# Variants of a helical minibinder against a fungal kinase domain protein

The target was a fungal-type protein kinase domain-containing protein from Agaricales.

Target sequence: MPWPEGVVEQFEIVDLYTSEESEFYGPFNSLLADLFPSSEHYQVSPQAKRIDESLDFTFQYIVRRRLIPVFFLEIKTFRSLTLLSARGSADNEMRRSFREFASGTTPIPTLYGLSAFGPQFCVYVFQSDTRRIDPPAIARDLVVINDTAPADRWAYNLLEPTGEAKLREIVNAVKGMSAGL

Starting binder sequence: LTPESIAALREEERFLERFLRELLAARREMRGPESYKYTAKQKRNVEESIGRLEARLRATRRALQ

Here is the predicted structure of the unmutated complex.
């Protein structure tokens, strides 16, 4: 089940080893617009959020149906996947975003998020009733041998059949829960 | 070192080795007959990624000693 040719082309134009995270923003915008079209009452909005007291920020896309957040995506460069600190930071930012989205009453039972290093991704899941986030948290400082930031957490590649199937599975679940909004 | 920690470091080592093979293959293509298809920036990005990855791999191997 291939992506539309125009979406694939945008991902393939990006230098996979770029140091510029923003080169991935366009391809992901096109992908999300295809998956969550405005004709179905979805809005895809970019957002840059400053990371606490640092000068760095997290770039995310938030998908809303009728103004209710139902999915989000956070983007890092593919080259950063080799860094334990980048994997730990990505996990921390995903968990912060869930806390922000879930600070009030959540109208859908499950909130999904995607953590992406270029085309490779990990699916995060928040359950409203238990307030559990899966996969479990990664320790922030990974100097110690008990590093829990395994590279295989980001094992799906959206340009491969298994990654496409996984992402479509998640999107279908989101749309099913969102249908009554 | 615990057996769990050694296993985790071995998994990281195998991941970094696979990633390095892909980068080295990309560099070979960029240095080969079709070098003209790549910009100086693209070639530089691959070289920087190789250097960073080699440093990570050395650190992982040192932790296993």
């Amino acid at each position: 089940m291939p992506w539309p040719e125009g979406v694939v082309e945008q991902f393939e134009i990006v230098d996979l080893y770029t140091s510029e995270e923003s080169e991935f923003y366009g391809p992901f915008n096109s992908l999300l617009a295809d998956l969550f079209p405005s004709s179905e009452h979805y809005q895809v909005s970019p957002q840059a959020k400053r990371i606490d007291e640092s000068l760095d920020f997290t770039f995310q896309y938030i998908v809303r149906r009728r103004l209710i957040p139902v999915f989000f995506l956070e983007i890092k460069t593919f080259r950063s996947l080799t860094l334990l600190s980048a994997r730990g930071s990505a996990d921390n930012e995903m968990r912060r975003s869930f806390r922000e989205f879930a600070s009030g009453t959540t109208p859908i039972p499950t909130l999904y998020g995607l953590s992406a290093f270029g085309p490779q991704f990990c699916v995060y899941v928040f359950q409203s009733d238990t307030r559990r986030i899966d996969p479990p948290a990664i320790a922030r400082d990974l100097v110690v041998i008990n590093d829990t930031a395994p590279a295989d957490r980001w094992a799906y590649n959206l340009l491969e059949p298994t990654g496409e199937a996984k992402l479509r599975e998640i999107v279908n679940a989101v749309k099913g829960m969102s249908a009554g909004l | 070192l615990t057996p769990e920690s050694i296993a985790a470091l071995r998994e990281e080592e195998r991941f970094l080795e696979r990633f390095l093979r892909e980068l080295l293959a990309a560099r070979r293509e960029m240095r080969g007959p079709e070098s003209y298809k790549y910009t100086a920036k693209q070639k530089r990005n691959v070289e920087e990624s190789i250097g960073r990855l080699e440093a990570r791999l050395r650190a992982t191997r040192r932790a296993l000693q």

All structures and binding effects described here were predicted by computation, and none was measured.

## Mutant 1: N45Q

With N45Q, in the binder's second helix, the modelled interface deteriorated sharply relative to the starting design, which served as the baseline. N45 had hydrogen-bonded to target D15 and rested against target Y17. The mutant could not be placed reliably on the target, so its contacts were unknown. Glutamine carries the same amide one methylene farther out, which may have spoiled a closely spaced fit. N45 was retained.

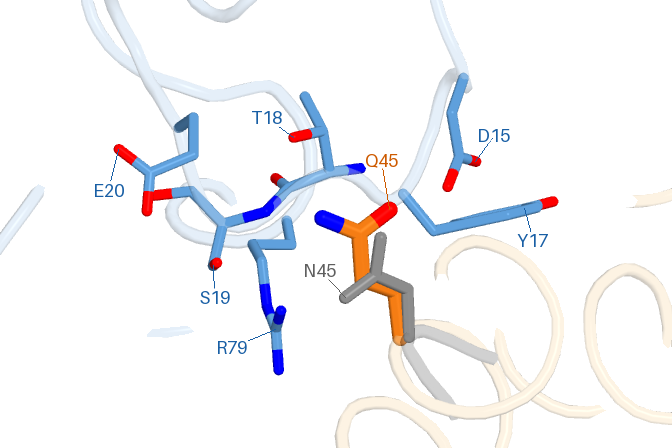
N45Q laid onto the baseline's pose, with the old side chain gray, the new one orange, and target residues including D15, Y17 and R79 blue. Here and below, any dashes link polar atoms that lie close in one sampled model; the discussion ignores those that don't recur across predictions.

## Mutant 2: L16V

The L16V mutant, changed in the first helix, was expected to be a much weaker binder and was set aside. L16 had only grazed target T82, yet with valine no dependable binding arrangement emerged. So light a contact did not explain the loss. The shorter, β-branched valine may have disturbed the binder's own helix or packing.

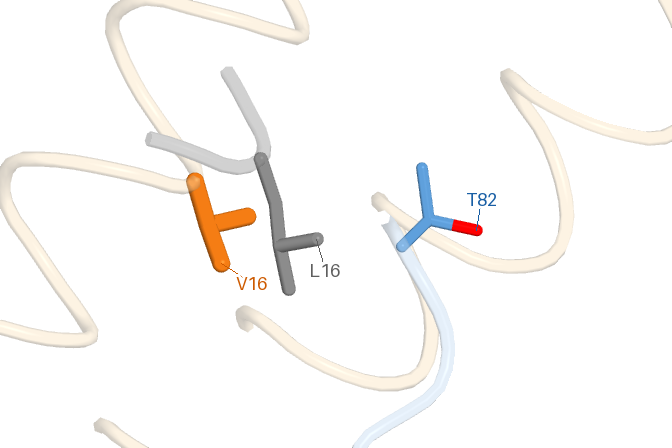
The L16V change beside target T82.

## Mutant 3: R52E

R52E, in the second helix, made the modelled interaction much stronger. R52 had held a positive charge close to target R79, whereas E52 formed a salt bridge with that arginine. Binder S49 also gained a hydrogen bond to it. Turning repulsion into attraction was the likely source of the gain, and this mutant became the baseline.

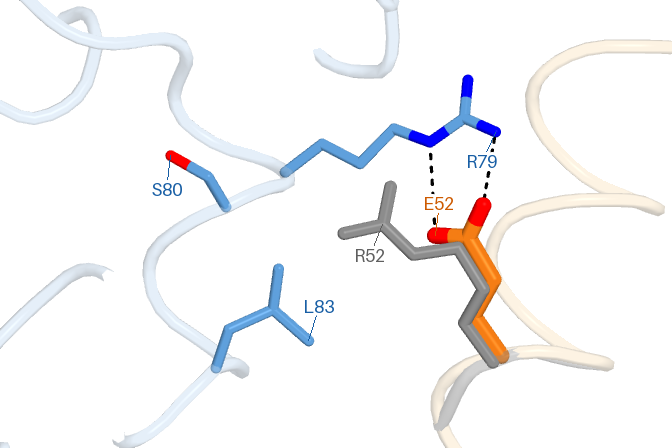
R52E with target R79, S80 and L83.

## Mutant 4: L53Q

The modelled interaction got weaker with L53Q, one position farther along the second helix. Q53 kept leucine's packing against target T82 and added a hydrogen bond to it. Binder R56 also gained a hydrogen bond to that threonine, while binder S49 lost its bond to target R79. The new bonds possibly failed to repay the cost of taking a polar amide out of water. The change was dropped.

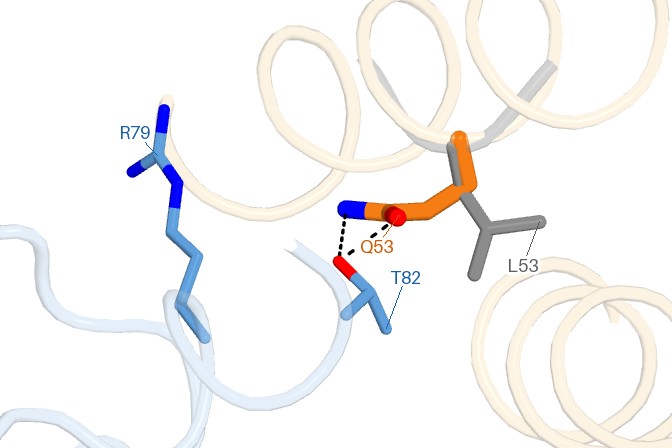
L53Q near target R79 and T82.

## Mutant 5: F15W

F15W, in the first helix, caused a large deterioration of the modelled interface, and F15 stayed. Both rings lay against target L81, T82 and A151, but the mutant lost the packing between binder E12 and target L84. The bulkier indole may have fitted this patch poorly and displaced its neighbours, although the similar contacts left the size of the effect largely unexplained.

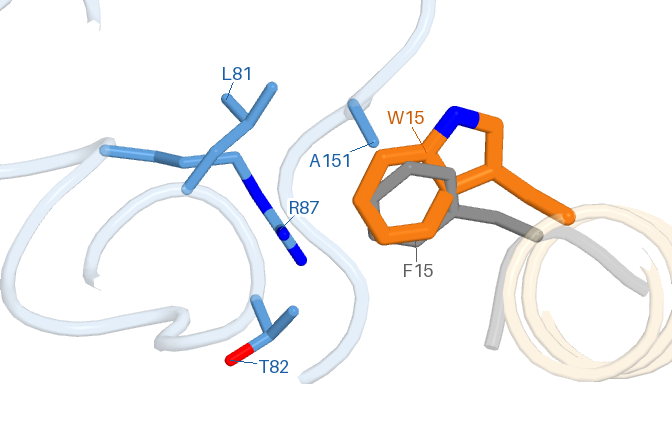
F15W among target L81, T82, R87 and A151.

## Mutant 6: E11R

With E11R in the first helix, the design was expected to be a stronger binder, and it became the baseline. Neither residue touched the target consistently. Binder E12 lost its packing on target L84 and came near the like-charged target D147, so the contacts did not explain the gain. Longer-range electrostatics may have contributed, since E11 had been close to the acidic target D152 in the starting design.

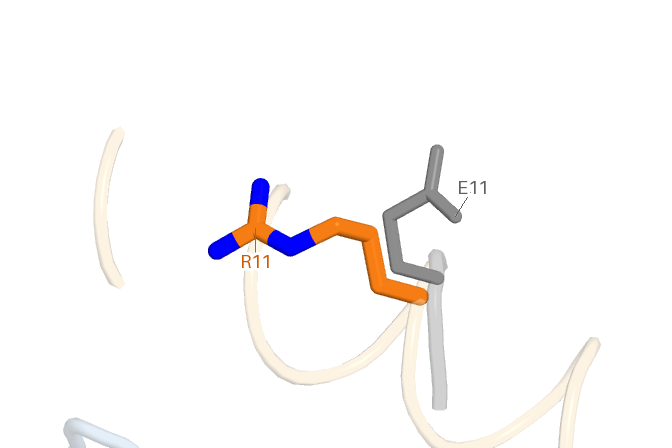
E11R, with no target residue near enough to be drawn.

## Mutant 7: L23I

L23I left the modelled interface about as good as before and was not adopted. At this first-helix position, leucine and isoleucine both sat against target Y17. The tyrosine ring apparently accepted either branching pattern in a hydrophobic partner of this size.

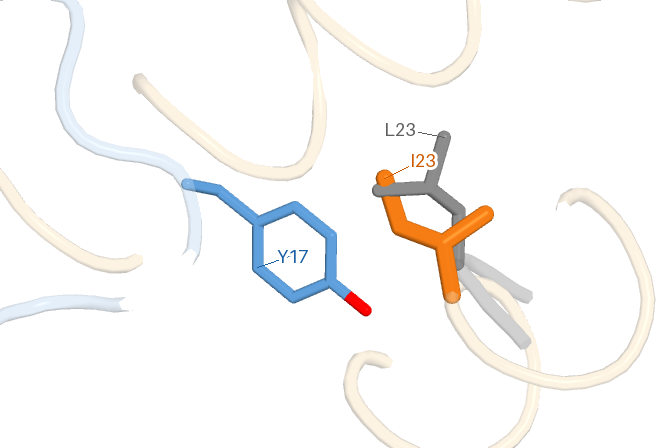
L23I next to target Y17.

## Mutant 8: F19L

The modelled interface deteriorated with F19L, in the first helix. F19 had packed against target Y17, F78 and T82, while L19 only brushed the latter two. Binder F15 and L16 also lost their packing on target T82. The broad ring seemed to span a surface that leucine could not cover, and perhaps helped seat the adjoining helical turn. F19 was kept.

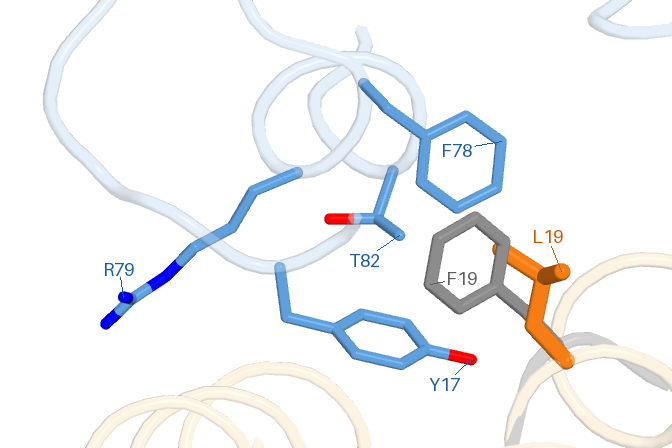
F19L with target Y17, F78, R79 and T82.

## Mutant 9: Q42H

Q42H, in the second helix, weakened the modelled interaction and was discarded. Glutamine and histidine both lay against target D15, so the contacts offered no clear cause. A rigid imidazole may have adapted less well to this target loop than a flexible glutamine.

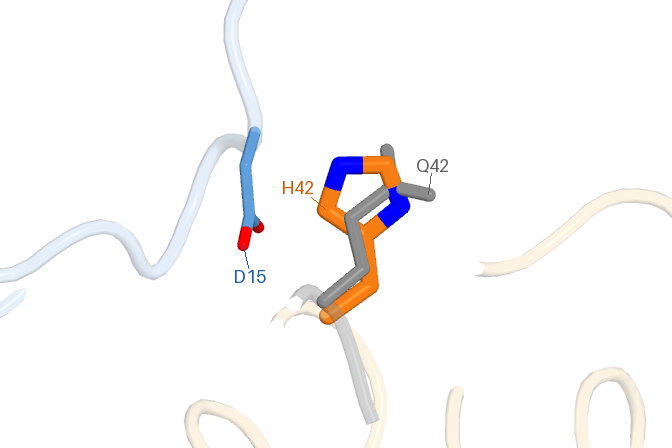
Q42H alongside target D15.

## Mutant 10: K41D

A weaker binder was expected from K41D, also in the second helix, and the baseline stood. K41 had formed a salt bridge with target E23, but D41 made only a glancing contact with target D15. Besides removing the bridge, the change put a negative charge near an acidic stretch of the target, which was probably unfavorable.

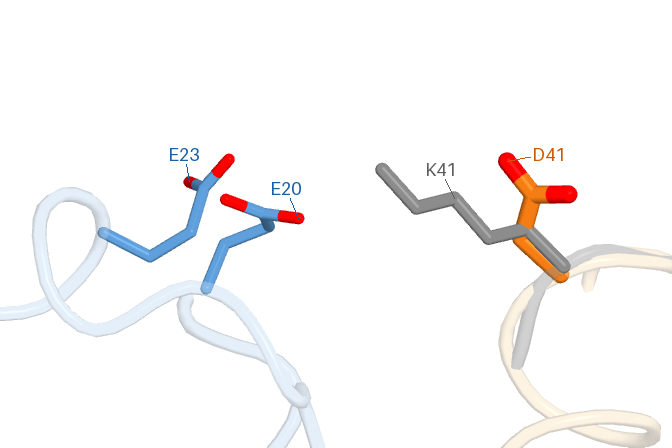
K41D with target E20 and E23.

## Mutant 11: S5K

The modelled interaction was about equally strong with S5K, near the start of the first helix. S5 had scarcely reached target V144, and the longer lysine packed against it. Elsewhere, the salt bridge between binder K41 and target E23 disappeared. These effects may have cancelled, or both may have been minor. The change was not carried forward.

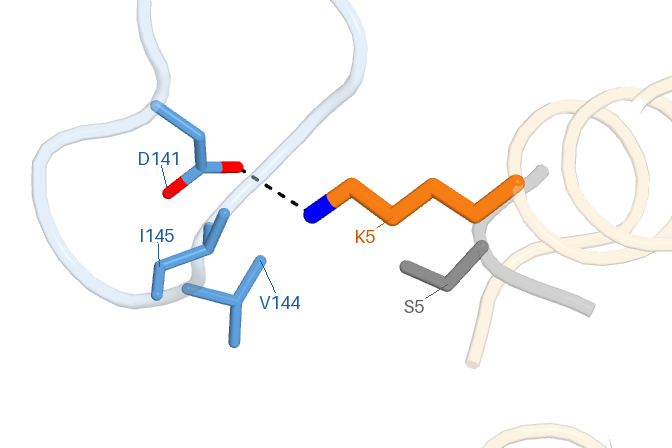
S5K near target D141, V144 and I145.

## Mutant 12: L9F

L9F, in the first helix, made no appreciable difference to the modelled interface, so L9 remained. Leucine had no consistent target partner, and phenylalanine just skimmed target I145. The larger hydrophobic side chain presumably buried too little surface to matter.

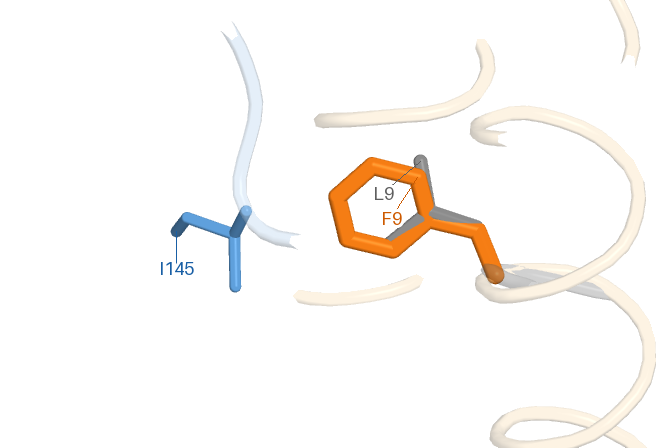
L9F beside target I145.

## Mutant 13: E22S

The E22S mutant was expected to bind about as well as the baseline and did not replace it. Both residues at this first-helix position made only marginal contact with target Y17, suggesting a peripheral role. Binder K41 again lost its salt bridge to target E23 without an evident penalty.

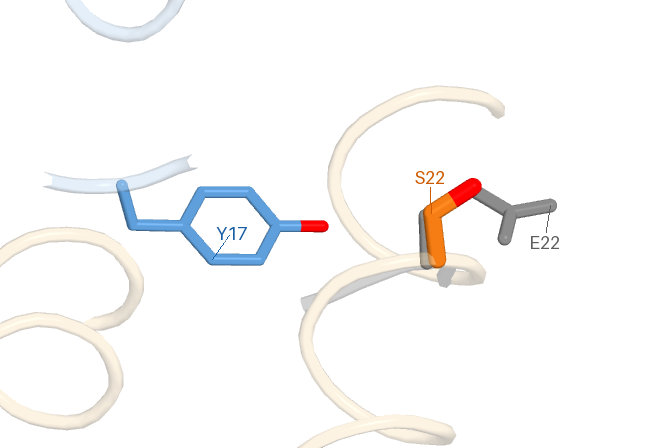
E22S with target Y17.

## Mutant 14: L53V

The modelled interface improved with L53V, in the second helix, and the change entered the baseline. Valine sat against target T82 just as leucine had, so the contacts alone did not account for the gain. Taken with L53Q, the result suggested that this site preferred a compact, nonpolar side chain to a longer or more polar one.

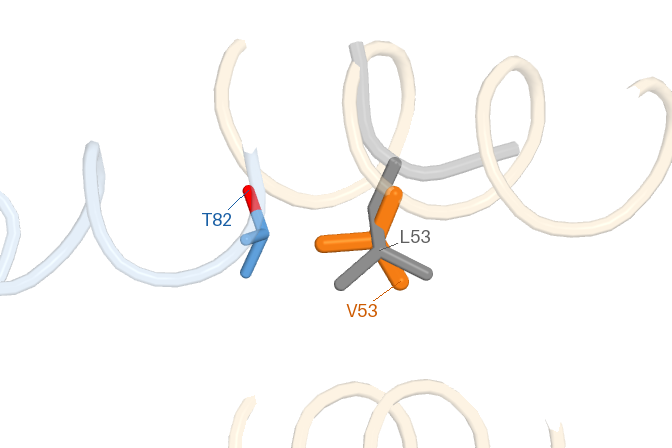
L53V next to target T82.

## Mutant 15: S5T

With S5T, the strength of the modelled interaction held roughly steady, and S5 was kept. Neither serine nor threonine maintained contact with the target. Together with S5K, this suggested that the position, at the tip of the first helix, contributed little.

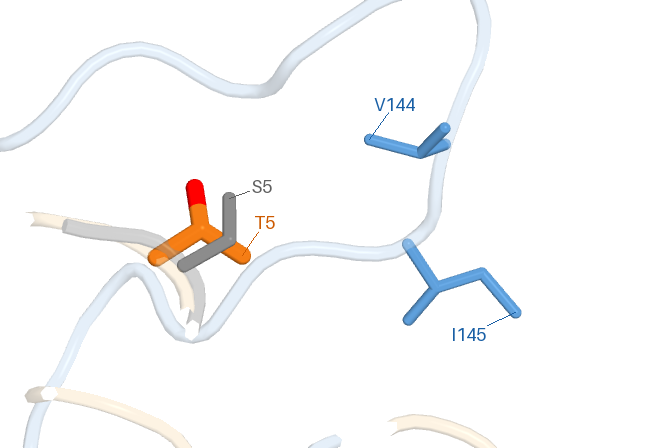
S5T with target V144 and I145.

## Mutant 16: E48D

E48D, in the second helix, left the modelled interaction at about the same strength and was not adopted. E48 had formed a salt bridge with target R79, which the shorter aspartate hardly reached. The retained negative charge, along with binder E52 as another partner for that arginine, may have made this bridge dispensable.

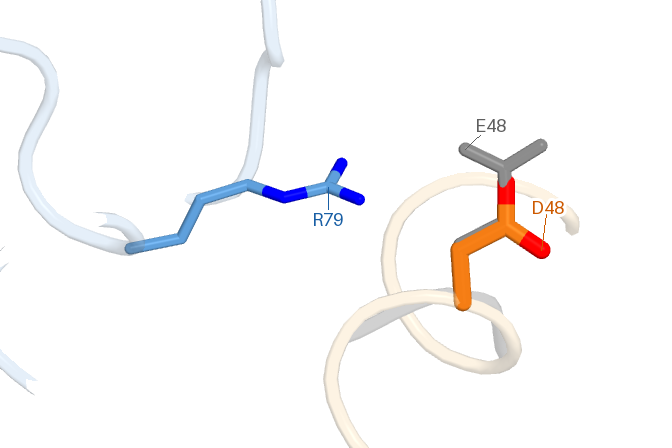
E48D beside target R79.

## The best design: E11R, R52E and L53V

The best design of the series was mutant 14, which carried E11R, R52E and L53V. It was expected to be a much stronger binder than the starting design, and its interface was predicted with confidence.

Final binder sequence: LTPESIAALRREERFLERFLRELLAARREMRGPESYKYTAKQKRNVEESIGEVEARLRATRRALQ

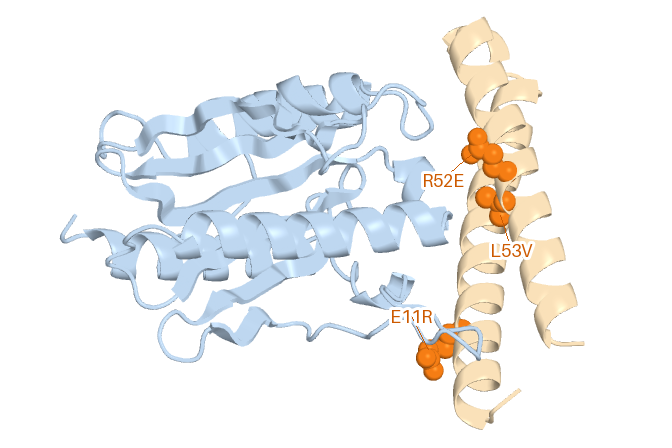
The whole final complex, with the target pale blue, the binder pale orange, and the side chains that differ from the start as orange spheres.

## What the predictions favored

On the binder's first helix, the predictions favored closely fitted hydrophobic side chains: F15 against target L81, T82 and A151, F19 across target Y17, F78 and T82, and L16 beside target T82. Tryptophan at 15, valine at 16 and leucine at 19 were all disfavored, whereas position 23 accepted leucine or isoleucine. Binder E12 paired with target R87, but was never varied.

On the second helix, asparagine was strongly preferred to glutamine at 45, where it hydrogen-bonded to target D15 and R79 and lay against target Y17 in the final model. Glutamine was preferred to histidine at 42. Position 53 did best with the small, nonpolar valine, and a polar glutamine fared worse there despite its hydrogen bond.

For charge, the predictions favored an acidic residue at binder position 52, facing target R79, with either glutamate or aspartate at 48. They preferred basic to acidic residues at binder positions 11 and 41, even though neither held a steady salt bridge in the final model. The changes tried at 5, 9 and 22 offered nothing. The main things to avoid were like charges near the target's charged residues and changes of side-chain size at binder positions 15, 16, 19 and 45, however conservative they looked.